The target is the NTP pyrophosphohydrolase MazG-like domain-containing protein from Actinomycetes.

Target sequence: MKPLPPGPLTLAQIQEYVSKMELERGFADSTTVDQALKLAEETGEVCKAVRKSASLSMDPNSRVGELGAELADVLIYVASIANREDIDLGQALRDKELVNEQRTWH

Starting minibinder sequence: HHHHHHHLNKFERKFAKKLLKKLKKELKKARKKHKKFKKKSYKKLKKLRKNPGATEEDVEDFLEEFMKTNRKMRDEISRIRSQIFQLELELAN

The predicted pose of the binder on its target:
């Protein structure tokens, strides 16, 4: 399995990486509902990491890596759901932006 | 500058609704085909890995072909979804 390329990543590249990873692990192991439950659990890990970072006064270096890892897991679960539902995340964001701008014009 | 408040006339609305129905049907078919492709690809990968003659290069070649076809199918679905989104936006005005 090829590593992610160096430098900036697009949402499409992240979705492709997760698609390859999911194929290697098997699609039969989880549903969209399963991945949504994992996302919800992972947001709890983000909250925990954020609180830990805010509370740490003795070792600031450890908090940066931990939160980054939890955010990466959130991103993977978001891409996993999108892949299962055949949603292009970049396009979904553009569509949402357009709807929001139209409400402002009306 | 009239693009901000485009209104469809009676004929345009009827045509747009008919096209929307057709596109939603095409989306359903494209998604079903994509789901079948992914399921078949998983089975083929499992079979390839059980082959004692299969190399790491054979697996990587399979994965590259999977990603190529998967990308084409995702792009087709995204194209259909964009057409649906645009029609729904026009019908809302």
């Amino acid at each position: 399995m090829k590593p992610l390329p160096p430098g900036p990543l697009t949402l499409a590249q992240i979705q492709e990486y997760v698609s390859k990873m999911e194929l290697e692990r098997g699609f039969a192991d989880s549903t969209t509902v399963d991945q949504a439950l994992k996302l919800a659990e992972e947001t709890g890990e983000v909250c925990k990491a954020v609180r830990k970072s805010a509370s740490l006064s003795m070792d600031p270096n450890s908090r940066v890596g931990e939160l980054g890892a939890e955010l990466a897991d959130v991103l993977i679960y978001v891409a996993s759901i999108a892949n299962r539902e055949d949603i292009d995340l970049g396009q979904a964001l553009r569509d949402k932006e357009l709807v929001n701008e139209q409400r402002t014009w009306h | 500058h009239h693009h901000h408040h485009h209104h469809l006339n009676k004929f345009e609305r009827k045509f747009a609704k008919k096209l929307l129905k057709k596109l939603k049907k095409e989306l359903k078919k494209a998604r079903k085909k994509h789901k079948k492709f992914k399921k078949k690809s998983y089975k083929k990968l499992k079979k390839l890995r059980k082959n004692p003659g299969a190399t790491e290069e054979d697996v990587e070649d399979f994965l590259e072909e999977f990603m190529k076809t998967n990308r084409k199918m995702r792009d087709e679905i995204s194209r259909i979804r964009s057409q649906i989104f645009q029609l729904e936006l026009e019908l809302a005005n």

All structures and binding outcomes described here are computed predictions, not laboratory measurements.

## Mutant 1

Q: In the starting binder, Leu45 rests on target Leu23, Met67 lies across target Glu16, Ser19 and Lys20, and Val59 has no steady partner. Gain, loss or no change from Leu45→Ile, Val59→Ile and Met67→Ala?

A: A predicted gain, so this mutant becomes the running best. Ile45 stays on target Leu23, Ile59 grazes target Glu24, and Ala67 still meets target Glu16 and Lys20. Binder Lys38 gains a salt bridge to target Asp86. The smaller alanine may let the helices settle closer, though no single replacement can be credited.

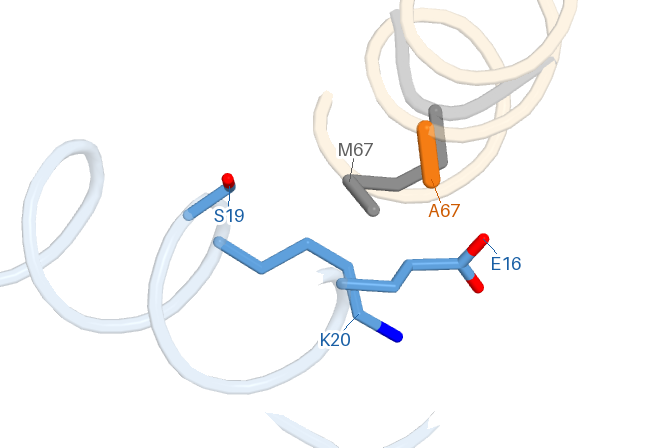
Met67→Ala beside target Glu16, Ser19 and Lys20, with the old side chain gray, the new one orange and target residues blue. Each close-up shows one of several predicted models, with close polar atoms joined by dashes; only those that persist from model to model count as bonds in the text.

## Mutant 2

Q: Binder Ser41 touches target Leu23, Glu60 hydrogen-bonds to the backbone of target Met1 and Lys2, and Arg71 pairs with target Glu16. Do Ser41→Glu, Glu60→Lys and Arg71→Lys cost us anything in binding?

A: Yes, predicted binding falls. Glu41 only brushes target Leu23, and neither lysine finds a steady partner. At position 60, lysine cannot accept backbone hydrogen bonds as glutamate does, which may contribute.

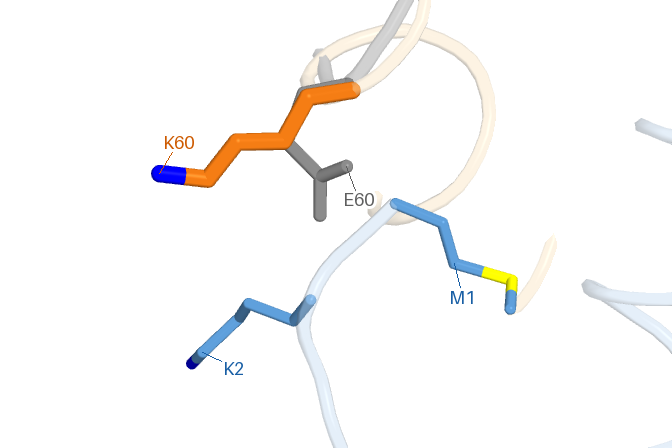
Glu60→Lys with target Met1 and Lys2.

## Mutant 3

Q: Binder Glu60 holds target Met1 and Lys2, Phe66 covers target Ser19 and Leu23, and Arg71 pairs with target Glu16. Where does the mutant with Glu60→Gln, Phe66→Asp and Arg71→Asn stand relative to the running best?

A: Behind it, by prediction. Gln60 keeps the backbone bonds and adds a hydrogen bond to target Glu24, while Asn71 bonds to target Glu16. Asp66 hardly reaches target Leu23, so lost nonpolar packing is a likely cause.

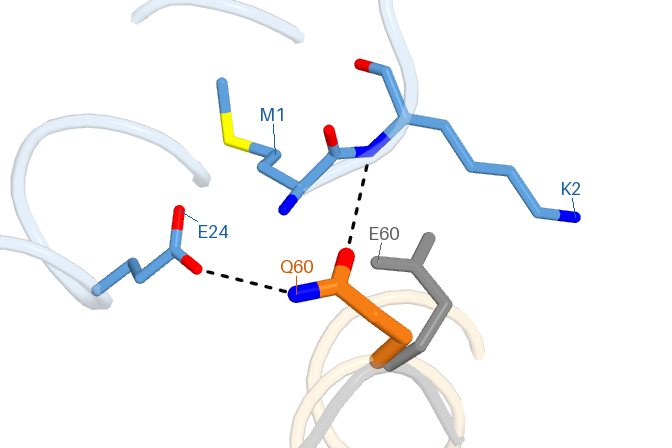
Glu60→Gln with target Met1, Lys2 and Glu24.

## Mutant 4

Q: Binder Arg49 bonds to the backbone of target Leu23 and Glu24, and Glu64 pairs with target Lys20. Phe85 covers target Asp95, Leu98 and Val99, while Leu89 grazes target Leu98 and Gln102. Is binding worse or better with Arg49→Met, Glu64→Tyr, Phe85→Leu and Leu89→Met?

A: Far worse, in the prediction. The binder cannot be placed reliably, so no new contacts explain this. Removing the charged groups at 49 and 64 may be responsible.

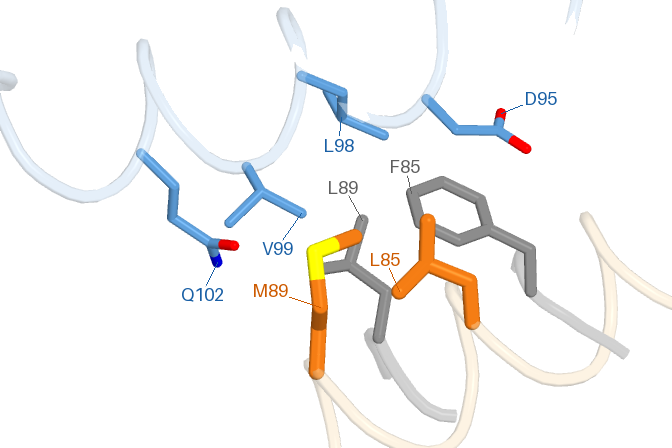
Phe85→Leu and Leu89→Met with target Asp95, Leu98, Val99 and Gln102.

## Mutant 5

Q: Binder Phe66 covers target Ser19 and Leu23, Asn70 skims target Ser19, and Ile77 leans on target Asp86. May I ask whether Phe66→Leu, Asn70→Asp and Ile77→Val are bad news for binding?

A: Yes, very bad news for predicted binding. Asp70 bonds to target Ser19 and touches target Leu23, and Val77 stays on target Asp86. However, Leu66 scarcely meets target Leu23, and binder Tyr42 loses it. Leucine may be too small to stand in for the ring.

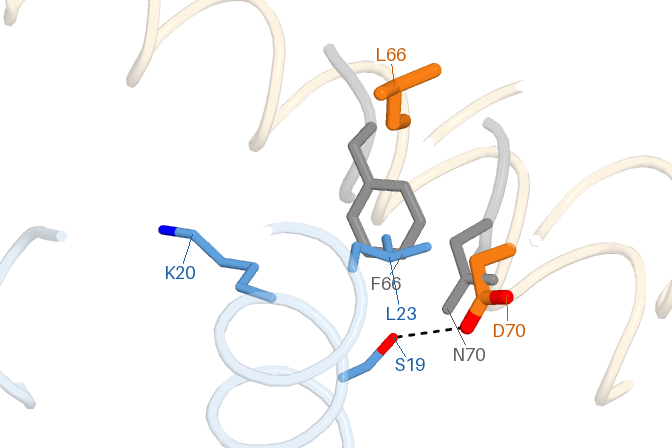
Phe66→Leu and Asn70→Asp with target Ser19, Lys20 and Leu23.

## Mutant 6

Q: Binder Arg49 bonds to the target backbone, Phe66 covers target Ser19 and Leu23, and Phe85 covers target Asp95, Leu98 and Val99. Do Arg49→Glu, Phe66→Lys and Phe85→Glu raise, lower or preserve binding?

A: They lower predicted binding sharply, leaving no trustworthy arrangement of the complex. Charges probably suit the two partly nonpolar patches poorly, and glutamate cannot donate arginine's hydrogen bonds.

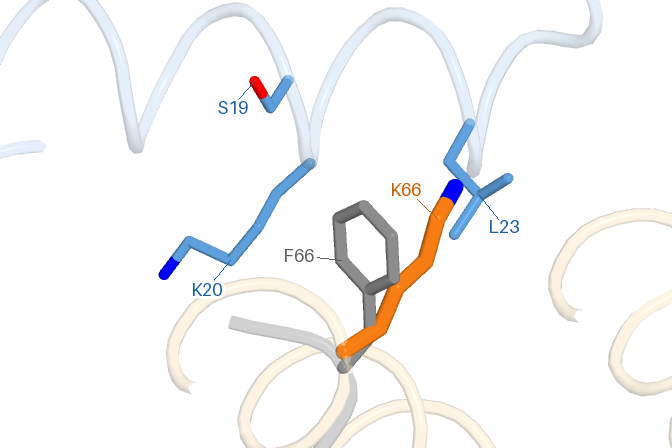
Phe66→Lys, laid onto the earlier design's pose, with target Ser19, Lys20 and Leu23.

## Mutant 7

Q: Binder Leu63 nestles among target Met1, Lys20, Leu23 and Glu24. Arg49 bonds to the backbone of target Leu23 and Glu24, and Arg81 to that of target Glu85 and Asp86. Gain, loss or no change from Arg49→Leu, Leu63→Phe and Arg81→Gln?

A: A large predicted loss, with a complex too uncertain to read. Phenylalanine may crowd its site, while both arginines' backbone bonds are put at risk.

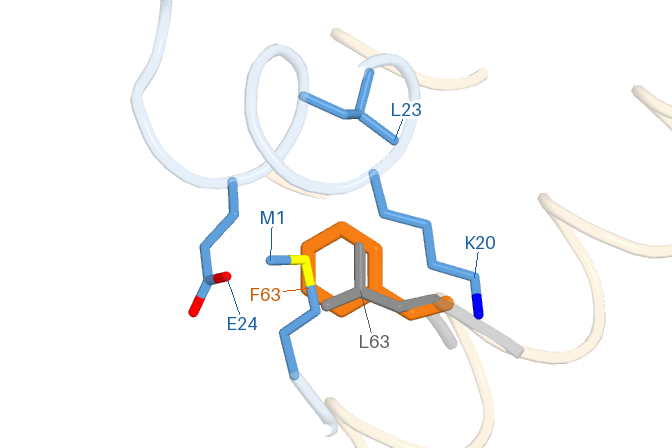
Leu63→Phe with target Met1, Lys20, Leu23 and Glu24.

## Mutant 8

Q: Binder Lys38 pairs with target Asp86, Arg49 and Glu60 hold the target backbone, and Ser78 hydrogen-bonds to target Gln91. Do Lys38→Arg, Arg49→Leu, Glu60→Asn and Ser78→Asp cost us anything?

A: Yes, much predicted binding is lost. Arg38 trades the salt bridge for a backbone bond to target Asn83, Leu49 merely grazes target Glu24, and Asn60 holds target Met1 without Lys2. Asp78 lands near target Asp88, so repulsion probably compounds the lost bonds.

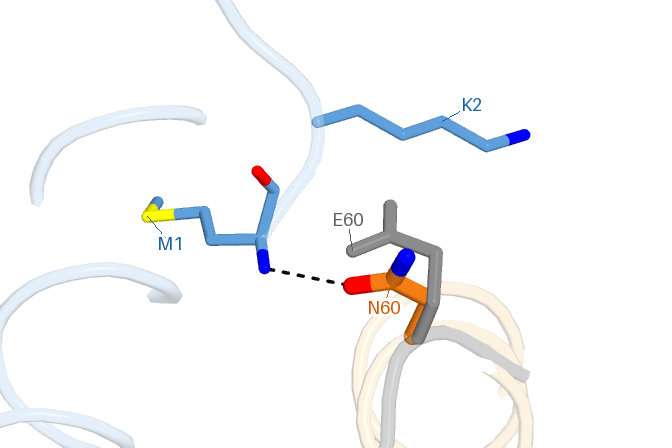
Glu60→Asn with target Met1 and Lys2.

## Mutant 9

Q: Binder His2 brushes target Trp105, Arg31 pairs with target Asp86, Ala67 meets target Glu16 and Lys20, and Phe85 covers target Asp95, Leu98 and Val99. Where do His2→Trp, Arg31→Phe, Ala67→His and Phe85→Ser leave us relative to the running best?

A: Far behind in predicted binding, with no dependable placement on the target. A missing salt bridge, crowding at 67 and lost packing at 85 are all plausible causes.

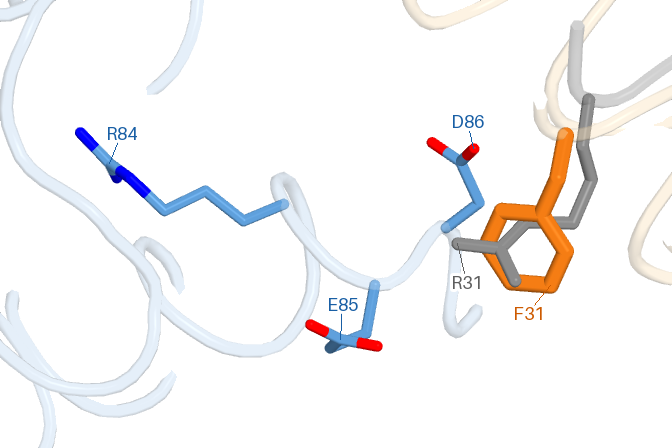
Arg31→Phe with target Arg84, Glu85 and Asp86.

## Mutant 10

Q: Binder His34 hydrogen-bonds to target Asp86, and Ser78 to target Gln91, which binder Ser82 skims. Phe85 covers target Asp95, Leu98 and Val99. Is binding worse or better with His34→Phe, Ser78→Ala, Ser82→Thr and Phe85→Leu?

A: Better, by prediction, and all four replacements join the running best. Phe34 rests on target Asp86, Ala78 on target Gln91, and Leu85 on target Asp95 and Val99. Thr82 hydrogen-bonds to target Gln91 and Asp95, perhaps repaying the bonds given up. Leu85 is tolerated here, suggesting that it alone does not explain mutant 4.

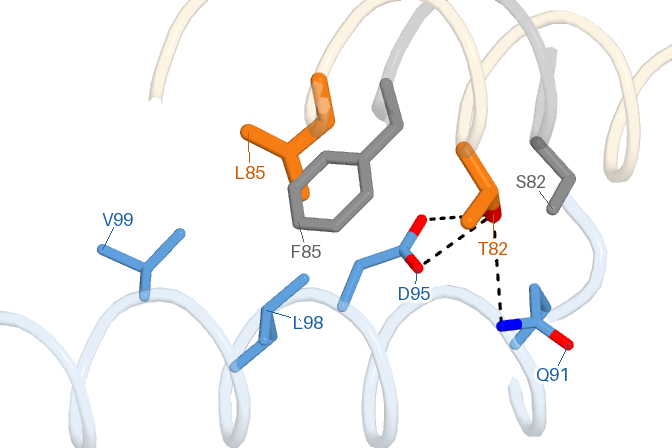
Phe85→Leu and Ser82→Thr with target Gln91, Asp95, Leu98 and Val99.

## Mutant 11

Q: Binder Glu60 holds target Met1 and Lys2, while binder Glu65 and Arg79 lack steady partners. Are Glu60→Asp, Glu65→Ala and Arg79→Lys bad news for binding?

A: Neither good nor bad: predicted binding is about level, and the running best stays. Asp60 keeps only target Met1, and the other two remain unengaged. A shorter acid apparently suffices.

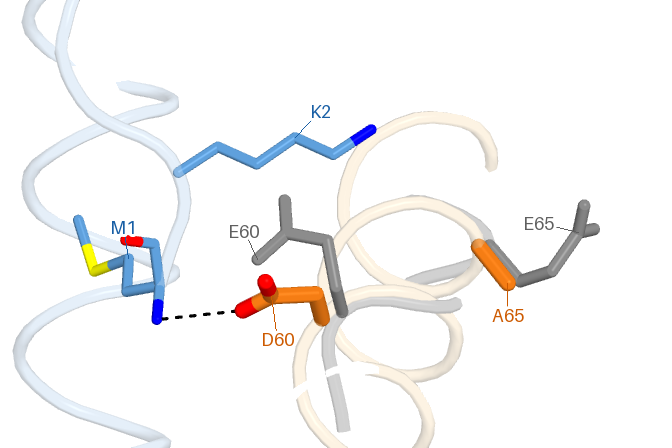
Glu60→Asp and Glu65→Ala with target Met1 and Lys2.

## Mutant 12

Q: Binder Lys22 makes no lasting contact, Arg49 now bonds to the backbone of target Glu24, and Arg71 pairs with target Glu16. Do Lys22→Glu, Arg49→Gln and Arg71→Ala raise, lower or preserve binding?

A: They raise predicted binding, and all three enter the running best. Glu22 stays unengaged. Gln49 keeps the backbone bond, probably because its amide can donate a hydrogen bond, unlike the methionine, glutamate and leucine tried earlier. Ala71 rests on target Glu16, which gains a hydrogen bond from binder Asn70 and a salt bridge with binder Arg74. Trimming one side chain may give its neighbours access.

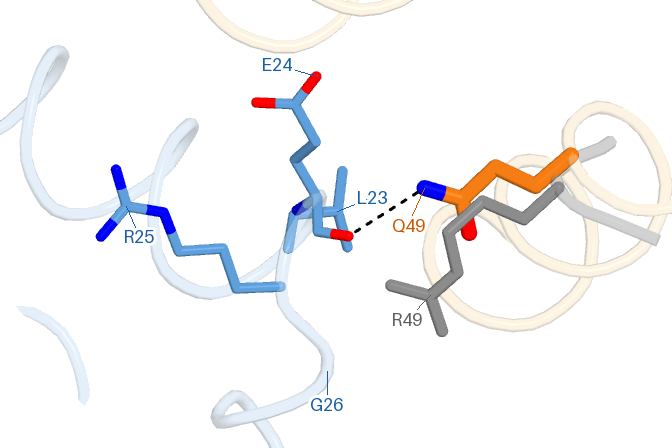
Arg49→Gln with target Leu23, Glu24, Arg25 and Gly26.

## Mutant 13

Q: Binder Glu60 holds target Met1 and Lys2, Ile77 leans on target Asp86, and Leu89 on target Gln102. Gain, loss or no change from Glu60→Gln, Ile77→Tyr and Leu89→Lys?

A: A large predicted loss. All three keep their partners, with Gln60 adding target Glu24 and Lys89 adding target Leu98, so local contacts do not explain it. Elsewhere, binder Ser41, Tyr42 and Leu63 lose some packing and binder Glu56 nears the like-charged target Glu24, suggesting a shifted fit.

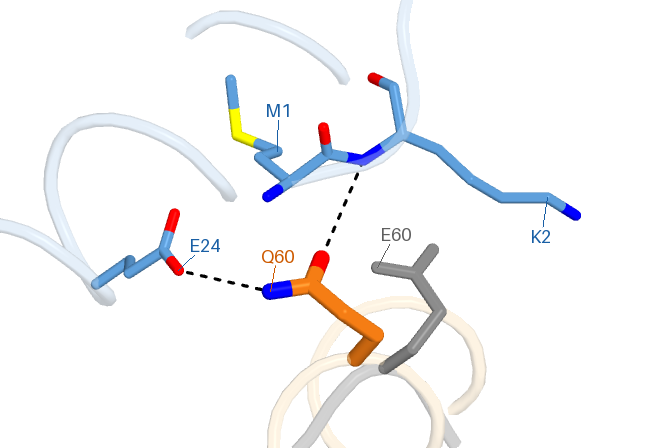
Glu60→Gln with target Met1, Lys2 and Glu24.

## Mutant 14

Q: Binder Phe66 covers target Ser19, Lys20 and Leu23, and Leu89 meets target Gln102. Binder Arg74 bridges target Glu16 and Asp88 while lying against target Gln15 and Ile87. Do Phe66→His, Arg74→Asn and Leu89→Arg cost us anything?

A: Yes, predicted binding drops steeply, and no reliable complex emerges. Asparagine is neutral and probably too short to span the acids, while histidine is a more polar cover for target Leu23.

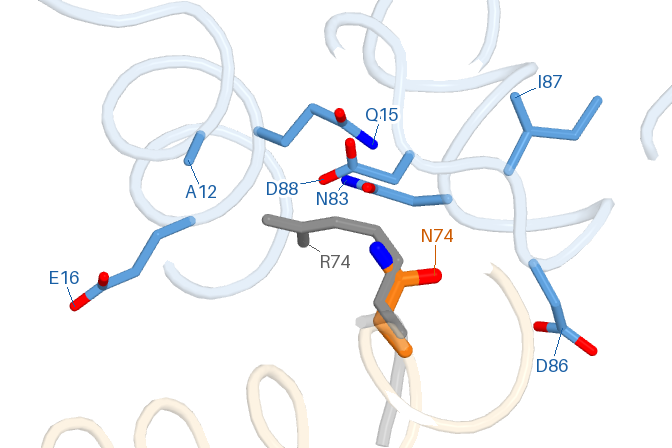
Arg74→Asn with target residues including Gln15, Glu16, Ile87 and Asp88.

## Mutant 15

Q: Binder His5 grazes target Gln102, Phe34 rests on target Asp86, and Leu85 on target Asp95 and Val99. Where does the mutant with His5→Met, Phe34→Arg and Leu85→Met stand relative to the running best?

A: Behind it in predicted binding. Met5 still grazes target Gln102, Arg34 forms a salt bridge with target Asp86, and Met85 adds target Leu98. These contacts do not explain the decline, a reminder that extra contacts need not improve a design.

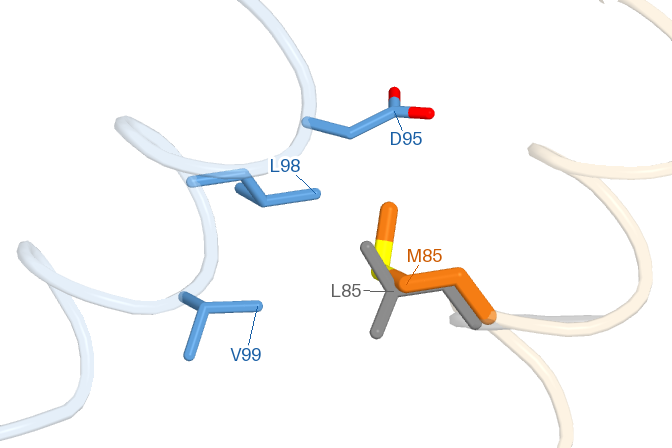
Leu85→Met with target Asp95, Leu98 and Val99.

## Mutant 16

Q: Binder Tyr42 spreads over target Leu23, Gly26 and Ala28, Thr82 bonds to target Gln91 and Asp95, and Leu85 meets target Asp95 and Val99. Is binding worse or better with Tyr42→Ala, Thr82→Ser and Leu85→Val?

A: Neither; predicted binding is about unchanged, and the running best stays. Ala42 only brushes target Leu23, Ser82 touches target Gln91 and bonds to target Asp95, and Val85 keeps only target Asp95. The trimmed bulk appears dispensable in this combination.

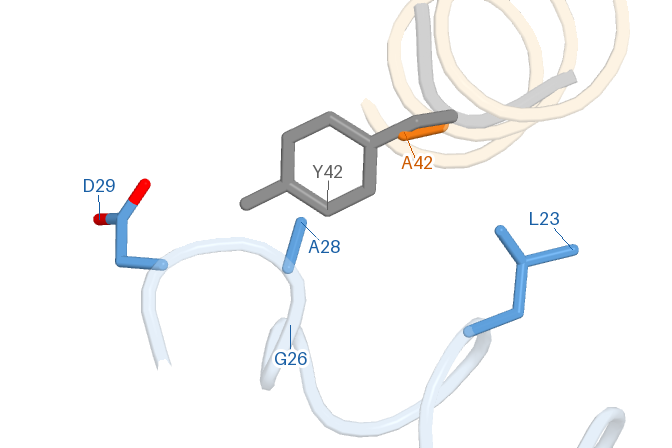
Tyr42→Ala with target Leu23, Gly26, Ala28 and Asp29.

## The design and its lessons

The overall best is mutant 12, which also carries the replacements of mutants 1 and 10. It is predicted to bind far better than the start, through a confidently modelled interface.

Final sequence: HHHHHHHLNKFERKFAKKLLKELKKELKKARKKFKKFKKKSYKKIKKLQKNPGATEEDIEDFLEEFAKTNAKMRDEIARIRTQILQLELELAN

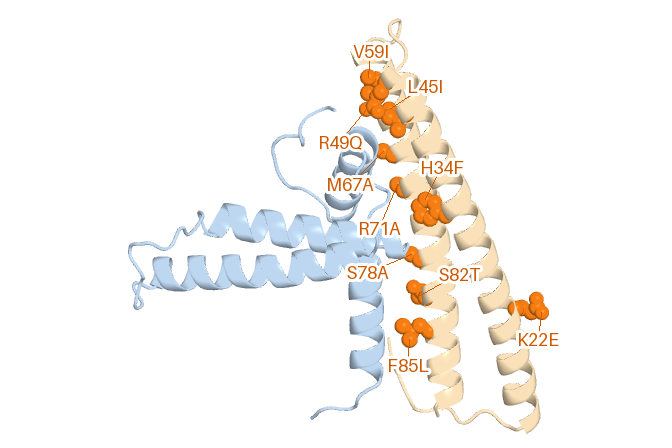
The whole final complex, with the target pale blue, the binder pale orange and side chains that differ from the start as orange spheres.

Because replacements come in groups, the preference at each position is an inference. Around target Lys20 and Leu23, the predictions favor nonpolar packing from binder Ile45, Leu63 and Phe66, with a small Ala67 alongside. Every mutant that replaces Phe66 falls behind. Along the nearby target backbone, they favor a hydrogen-bond donor at binder position 49 and an acid at 60.

Across the target's acidic surface, the favored design has binder Arg74 spanning target Glu16 and Asp88, with a small Ala71 nearby. Binder Arg31, Lys38 and Arg81 engage target Asp86, and Phe34 and Ile77 lie against it. Near target Gln91 and Asp95, the predictions favor alanine at binder position 78, a small hydroxyl at 82 and a modest branched side chain at 85. A large ring at 42 appears optional.

The predictions argue against charged or smaller side chains at 66, side chains unable to donate a hydrogen bond at 49, polar ones at 85, and an acid at 78 beside target Asp88. Aromatic rings at 63, 67 and 77 also deserve caution, since each appears only in a mutant predicted to bind far worse.